# Side-chain chemistry at a nanobody interface with a DUF982 protein

A site made mostly of loops poses a mixed chemical problem: nonpolar side chains lie among charged groups and backbone amides, and a binder must displace water without stranding polar atoms. The target here, a DUF982 domain-containing protein from Alphaproteobacteria, presented such a site to a nanobody. All structures and binding outcomes were predicted from models rather than measured.

Target sequence: MAEHAIHPPIHLVTHPDEPVRSLEAAAKVIRRHAGDQLDRKAEHVLHQIKSAATLEQAEAAGKTFRAWAEAEGLLLVPPEDRKRA

Starting nanobody: QVQLQESGGGLVQAGESLRLSCAASGGTSSIYAMGWFRQAPGKEREFVASIMLDGGKTYAMDFVKGRFTISRDNSKNTLYLQMNSLKPEDTAVYYCAALVWSLVGGTWVLYPYWGQGTQVTVSS

Modelled complex:
Amino acid sequence: MAEHAIHPPIHLVTHPDEPVRSLEAAAKVIRRHAGDQLDRKAEHVLHQIKSAATLEQAEAAGKTFRAWAEAEGLLLVPPEDRKRA
Amino acid sequence: QVQLQESGGGLVQAGESLRLSCAASGGTSSIYAMGWFRQAPGKEREFVASIMLDGGKTYAMDFVKGRFTISRDNSKNTLYLQMNSLKPEDTAVYYCAALVWSLVGGTWVLYPYWGQGTQVTVSS
């Protein structure tokens, strides 16, 4: 489940040349970002990734990771994803 | 092409401050975000802090929070890093980066432009 692909790739300011393409990569980002002091939100996302057993659970974990990255200020949004009138 | 020139590095004693500057030129209206990274000898380059050009939202890693402040001037062509309470472990080459979205084969790709770096050395 950790190797489940993330489409489209998630772009982060901390690794601008390494977009996140899998749940395994997402987990690595969380661990690098939190270091030794995982907060509750980061722990929740990691748990969701590690415990995902179905495709539906893996997709939900990916969405939760994206939301976490956005809340942390790490998320970079491509022009097409920034649709606003 | 975006070109970046860092300055302001040097040798300082622990506890002192430095202000790094990064002058951006060429294609600067296309820059989405700017940031500072650093690389100590024998280590991988690591993210320090960033600022989004739209709205000015900043983010900094916990290891520098409270000590380093990223900012941009009113002209929006110069990025700063104010480094206070410097420690020997802050010794590194500091790189400025400008992040630009590019459409390649129908897919948006994030393209980082890097400066040449400026050395910061903090002695005890």

Numbering is sequential along each chain and follows no antibody scheme. Substituted residues belong to the binder, and the residues they touch to the target. Each round began from the current lead, initially the starting nanobody.

## The CDR2 edge and CDR3 tryptophans

Round 1 combined Lys57His, Tyr59Asn and Leu99Ile. In CDR2, Lys57 had no stable partner, while Tyr59 hydrogen-bonded to target His33 and touched Leu74; in CDR3, Leu99 touched Pro16. Upon substitution, the complex was predicted to form about as readily, and the lead was retained. Ile99 kept Pro16, but neither His57 nor Asn59 engaged the target. A new salt bridge from binder Asp54 to target Arg82 may have offset the lost tyrosine contacts.

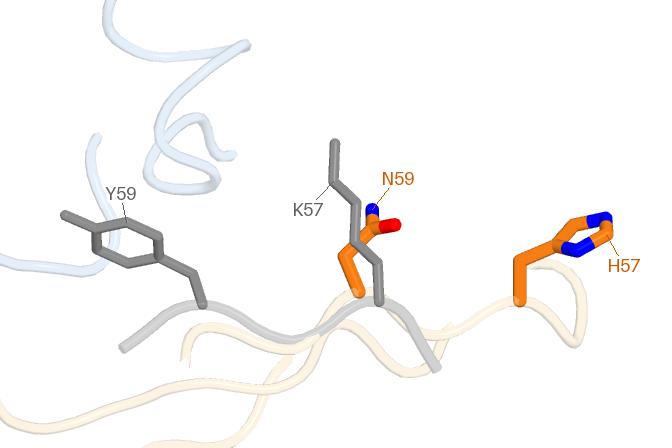
Tyr59Asn and Lys57His, with the old binder overlaid on the new pose; old side chains are gray, new ones orange and target residues blue, though none is near enough to appear here. These views use one predicted model apiece and draw its polar contacts as dashes; the text goes by what most predictions agree on, which may be fewer bonds.

Round 2 introduced Trp101Gln, Trp108Tyr and Leu110Met in CDR3. Trp101 had spanned target His11 and Leu76 through Pro79, hydrogen-bonding to the Val77 backbone; Trp108 had covered Pro78 through Glu80, and Leu110 Pro16 and Leu76. With these changes, the model showed looser binding. The pose shifted, leaving Gln101 on Pro79 alone, Tyr108 on His11, Pro16 and Leu76, and Met110 on Asp17. The original side chains probably held the binder in register together.

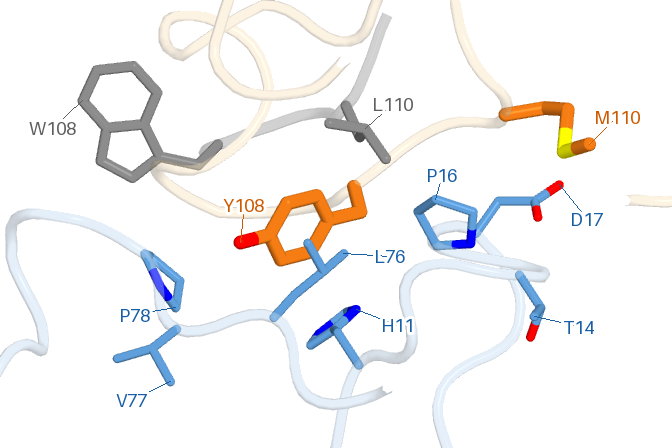
Trp108Tyr and Leu110Met near target His11, Pro16, Asp17 and Leu76, with the old binder overlaid on the new pose.

Round 3 changed two of those residues again, through Trp101Asn and Leu110Phe, and added Ser50Glu at a CDR2 serine grazing target Val13. The variant was predicted to be a far worse binder than the current lead. No reliable pose emerged, so loss of the indole or burial of a charge remained conjectures.

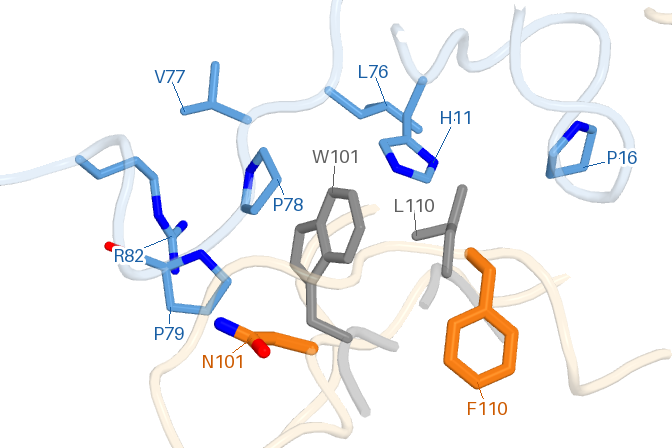
Trp101Asn and Leu110Phe placed on the earlier pose, near target His11, Pro16 and Leu76 through Pro79.

Round 4 paired Lys57Arg, at the unengaged lysine, with Tyr59Leu, at the tyrosine contacting target His33 and Leu74. Predicted binding was enhanced, and this mutant became the current lead. Arg57 hydrogen-bonded to the Gly73 backbone, while Leu59 only brushed Val13 and Glu72 through Leu74. Either the new bond or an easier fit of the smaller leucine could have helped.

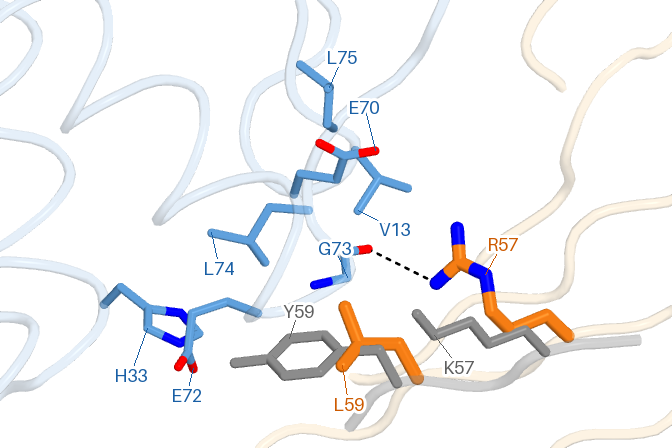
Tyr59Leu and Lys57Arg near target Val13, His33, Gly73 and Leu74.

## Around target Val13, Pro16 and Gly73

Round 5 combined Arg57Lys, Leu110Pro and Pro112Tyr. Arg57 had bonded to target Gly73; in CDR3, Leu110 had touched His11, Pro16 and Leu76, and Pro112 had met Pro16 and Asp17. These substitutions weakened predicted binding. Lys57 lacked the bond and Pro110 lost Pro16, although Tyr112 hydrogen-bonded to the Leu12 and Val13 backbone. Proline may have constrained CDR3 at a cost those bonds could not repay.

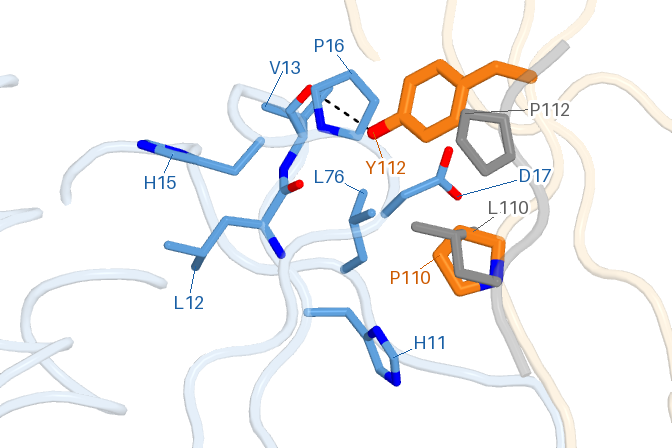
Pro112Tyr and Leu110Pro near target His11, Leu12, Val13 and Pro16.

Round 6 made Ser50Ala and Leu59Gly, where both residues had grazed target Val13 and the leucine also Glu72 through Leu74. Upon substitution, the complex was expected to form less readily. Ala50 settled against Val13, but Gly59 only skimmed Glu72 and Gly73. Target Glu72 gained a salt bridge with binder Lys65 but also lay near the like-charged binder Asp62. That repulsion, or glycine's flexibility, may have contributed.

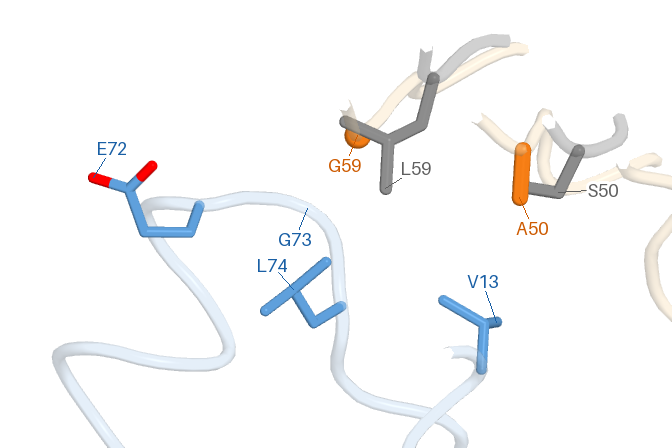
Leu59Gly and Ser50Ala near target Val13 and Glu72 through Leu74.

Round 7 combined Arg57Ala, at the partner of target Gly73, with Gly106Asn at an unengaged CDR3 position. With both introduced, modelled binding held steady, and the lead stood. Neither new residue made a lasting contact, suggesting that the arginine's hydrogen bond was worth little.

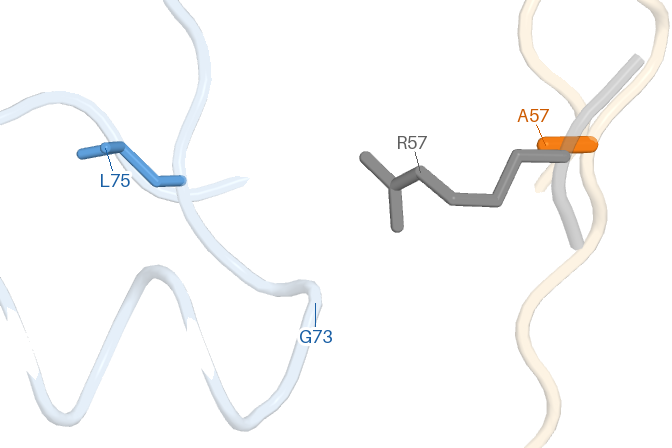
Arg57Ala near target Gly73 and Leu75.

Round 8 introduced Tyr32Trp and Leu99Ser. Tyr32, in CDR1, had rested on target Leu76, and Leu99 on Pro16. The variant was computed to be a much poorer binder than the current lead. It could not be placed reliably, so contacts offered no explanation; crowding by tryptophan or a polar serine in a nonpolar patch were possibilities.

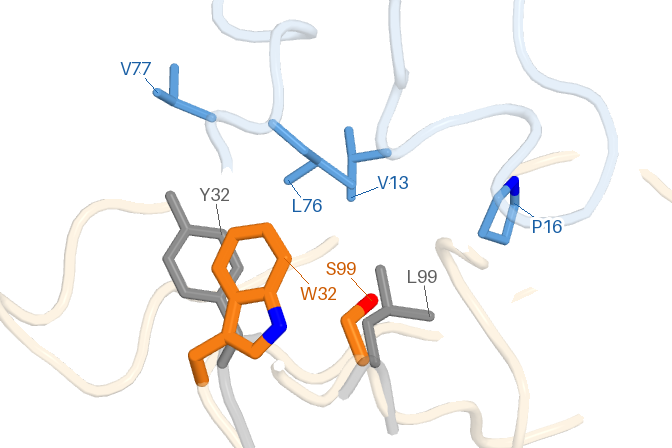
Tyr32Trp and Leu99Ser placed on the earlier pose, near target Val13, Pro16 and Leu76.

Round 9 joined Leu59Tyr, at the lightly engaged CDR2 leucine, with Leu110Pro and Pro112Tyr, both at partners of target Pro16. Predicted binding was diminished. Tyr59 recovered its His33 hydrogen bond and Tyr112 touched Pro16, but Pro110 kept only His11. The CDR3 pair shared with round 5 was a plausible cause, though it was not isolated.

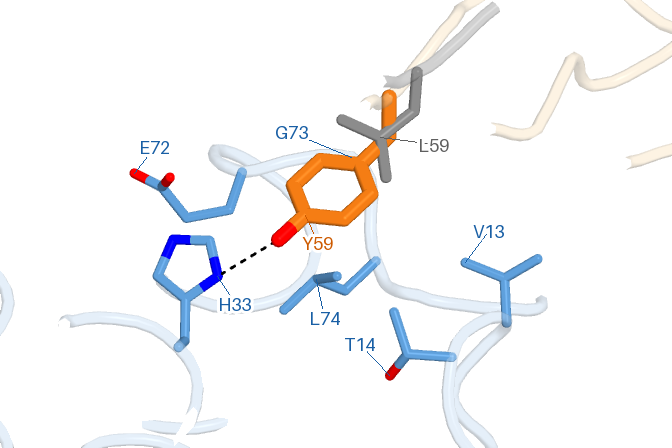
Leu59Tyr near target Thr14, His33 and Leu74.

Round 10 combined Arg57Ala, Leu99Phe and Leu110Gly. The arginine had bonded to target Gly73, and both leucines had touched Pro16, with Leu110 also reaching His11 and Leu76. The changes weakened modelled binding. Ala57 was unengaged, Phe99 spread across Val13, Pro16 and Leu76, and Gly110 offered only a backbone hydrogen bond to His11. The added ring apparently could not replace the side chain at 110.

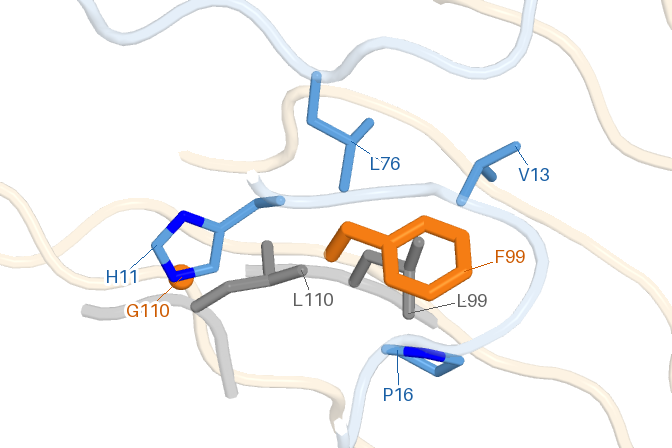
Leu99Phe and Leu110Gly near target His11, Val13, Pro16 and Leu76.

## Target Leu76 and its neighbors

Round 11 paired Ser50Met, beside target Val13, with Trp101Ile, at the ring spanning His11 and Leu76 through Pro79. Upon substitution, the complex was predicted to form far less readily. Met50 still only grazed Val13, whereas Ile101 kept just Pro79 and lost the Val77 hydrogen bond. Isoleucine lacks both the broad face and the NH donor of an indole, which probably explained much of the loss.

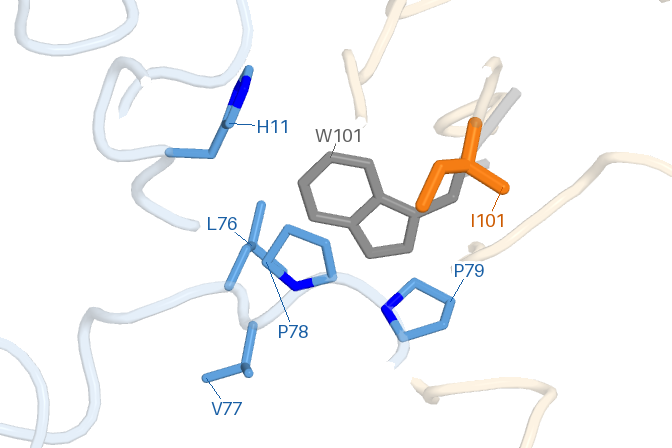
Trp101Ile near target His11 and Leu76 through Pro79.

Round 12 made Tyr32Met, Leu99Phe and Pro112Ala, replacing one partner of target Leu76 and two of Pro16. With these introduced, the model showed essentially steady binding, and the lead was kept. Met32 left Leu76 and Ala112 only skimmed Pro16, while Phe99 covered both Val13 and Pro16. Gains and losses may have cancelled.

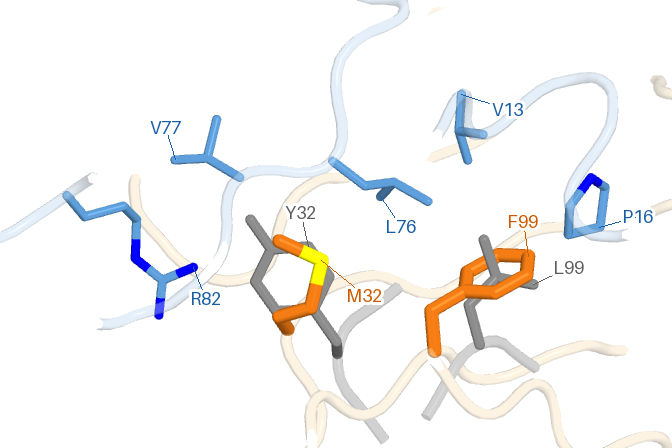
Leu99Phe and Tyr32Met near target Val13, Pro16, Leu76 and Arg82.

Round 13 combined Met52Phe, Leu99Phe and Ser102Thr. Met52, in CDR2, had touched target Leu76, Leu99 had touched Pro16, and Ser102 had no regular partner. The variant was predicted to be a worse binder than the current lead. Thr102 stayed free, and both phenylalanines kept the old contacts and added Val13, although binder Pro112 lost Asp17. The contacts did not clearly explain the decline; the rings may have competed for space.

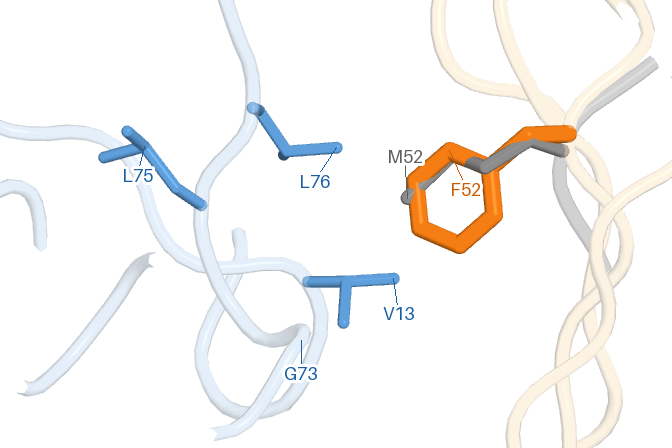
Met52Phe near target Val13 and Leu76.

Round 14 paired Arg57Lys, at the partner of target Gly73, with Tyr111Asn at a CDR3 residue lacking stable contacts. Computed binding was preserved, and the lead did not change. Neither new residue held the target, again suggesting that the Gly73 bond was dispensable.

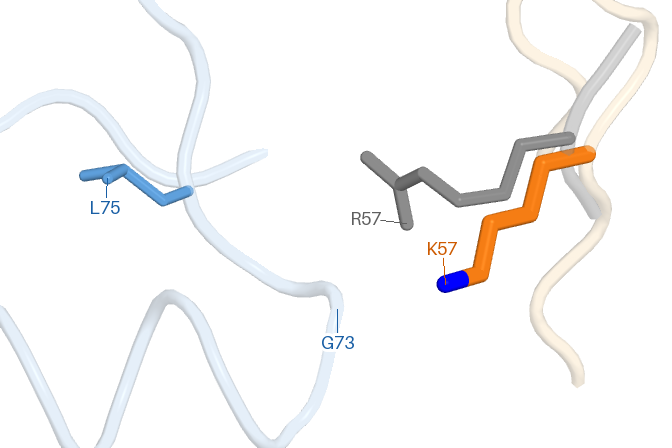
Arg57Lys near target Gly73 and Leu75.

Round 15 introduced Tyr32Ala and Met52Phe at two partners of target Leu76, and Pro112Ser at the proline touching Pro16 and Asp17. These substitutions strengthened predicted binding, and the variant became the current lead. Ala32 disengaged, Phe52 bridged Val13 and Leu76, and Ser112 kept Pro16 while hydrogen-bonding to Asp17. Binder Leu59 and Leu99 also settled onto Leu74 and Val13, respectively. Phe52 may have fitted better than in round 13 because positions 32 and 99 were smaller, and a hydroxyl suits a carboxylate, but no single change could be credited.

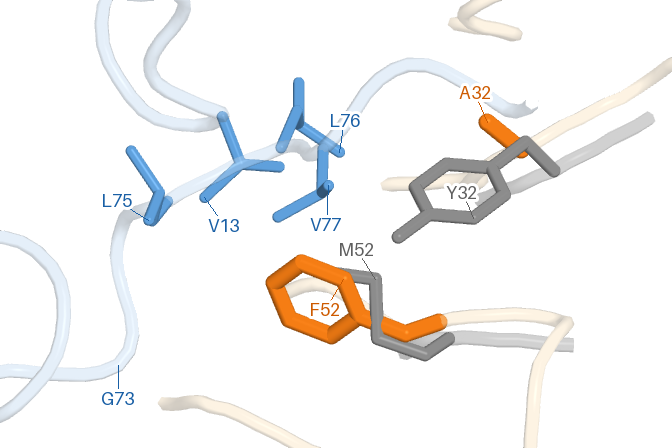
Met52Phe and Tyr32Ala near target Val13, Leu76 and Val77.

## The CDR3 face and its rim

Round 16 combined Arg57Thr, at the contact with target Gly73, and Trp101Val, at the ring covering His11 and Leu76 through Pro79. Upon substitution, the complex was expected to form much less readily. Thr57 disengaged, Val101 reached only Pro78, and binder Trp108 lost Pro79. Because position 57 had tolerated other changes, the missing tryptophan was the likelier cause.

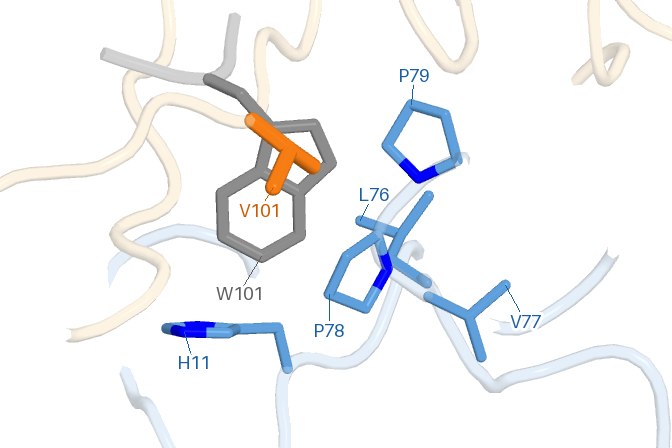
Trp101Val near target His11 and Leu76 through Pro79.

Round 17 made Leu99Met, Trp101Ile and Leu110Thr, at residues that together covered target His11, Val13, Pro16 and Leu76 through Pro79. With these changes, the model showed far looser binding. Met99 touched Pro16 and Leu76, while Thr110 kept only His11, to which it hydrogen-bonded. Ile101 still lay along Leu76 through Pro79 but lacked the His11 contact and Val77 bond, suggesting that nonpolar contact with this stretch was not enough.

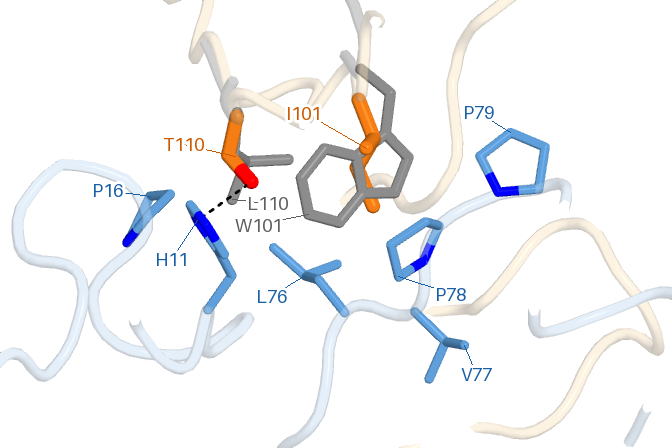
Trp101Ile and Leu110Thr near target His11, Pro16 and Leu76 through Pro79.

Round 18 restored two starting residues through Leu59Tyr and Ser112Pro. Leu59 had touched target Leu74, and Ser112 Pro16 and Asp17. The variant was predicted to be a poorer binder than the current lead. Tyr59 kept Leu74 and Pro112 kept Pro16, making the lost Asp17 hydrogen bond a likely contributor, although the tyrosine could not be excluded.

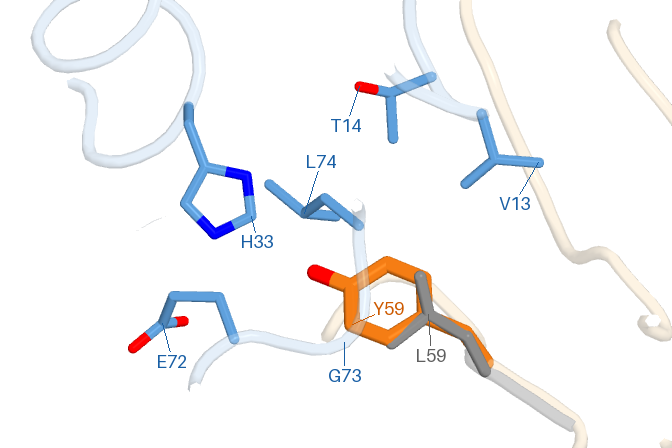
Leu59Tyr near target Val13, His33 and Leu74.

Round 19 paired Arg57Ser, at the partner of target Gly73, with Leu110Ile, at the leucine touching His11, Pro16 and Leu76. Predicted binding was preserved, and the lead was retained. Ser57 disengaged and binder Met61 lost His33, while Ile110 kept His11 and Leu76. A similarly sized aliphatic side chain apparently sufficed.

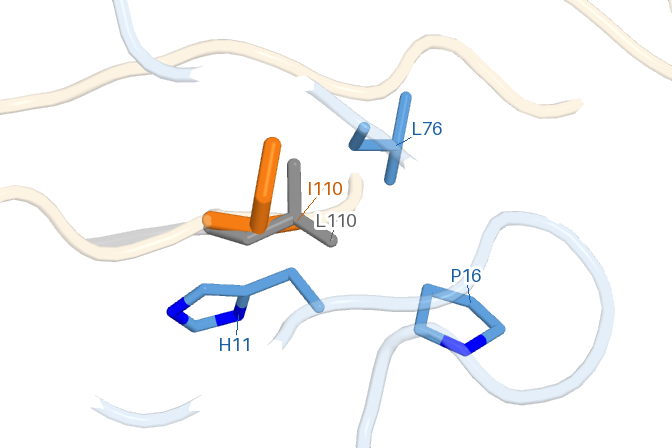
Leu110Ile near target His11, Pro16 and Leu76.

## The whole interface

The best design arose in round 15 and carried Tyr32Ala, Met52Phe, Lys57Arg, Tyr59Leu and Pro112Ser. It was predicted to bind far better than the starting nanobody, with moderate confidence in its modelled interface.

Final nanobody: QVQLQESGGGLVQAGESLRLSCAASGGTSSIAAMGWFRQAPGKEREFVASIFLDGGRTLAMDFVKGRFTISRDNSKNTLYLQMNSLKPEDTAVYYCAALVWSLVGGTWVLYSYWGQGTQVTVSS

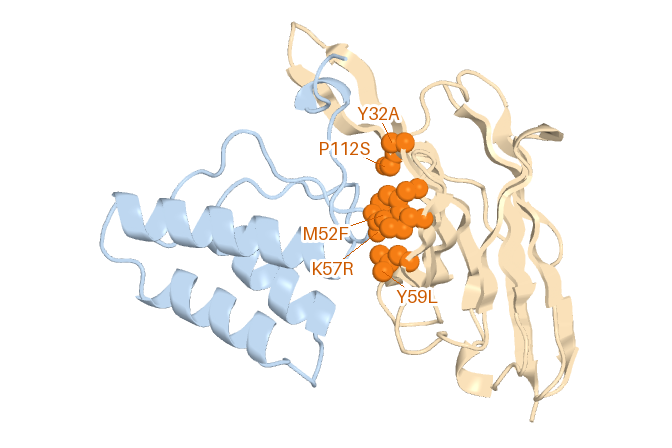
The final complex, with the target pale blue, the binder pale orange and side chains differing from the start as orange spheres.

The predictions favored a largely nonpolar binder face with a few well-placed polar groups. Binder Trp101 covered target His11 and Leu76 through Pro79 and bonded to the Val77 backbone, with Trp108 extending the cover to Glu80. The target's Val13, Pro16 and Leu76 patch was suited by phenylalanine at binder position 52, a hydrophobic residue such as leucine at 99, and leucine or isoleucine at 110, supported by framework Phe37, Phe47 and Trp114. At the rim, the favored design placed Leu59 against target Leu74 and met Asp17 with the Ser112 hydroxyl and an Arg45 salt bridge. Binder position 57 was permissive, and 32 needed no ring.

Although substitutions were always tested in groups, the predictions argued most consistently against replacing Trp101. They also disfavored designs with proline, glycine or threonine at 110, glycine at 59, phenylalanines at both 52 and 99, or tryptophan at 32 combined with serine at 99.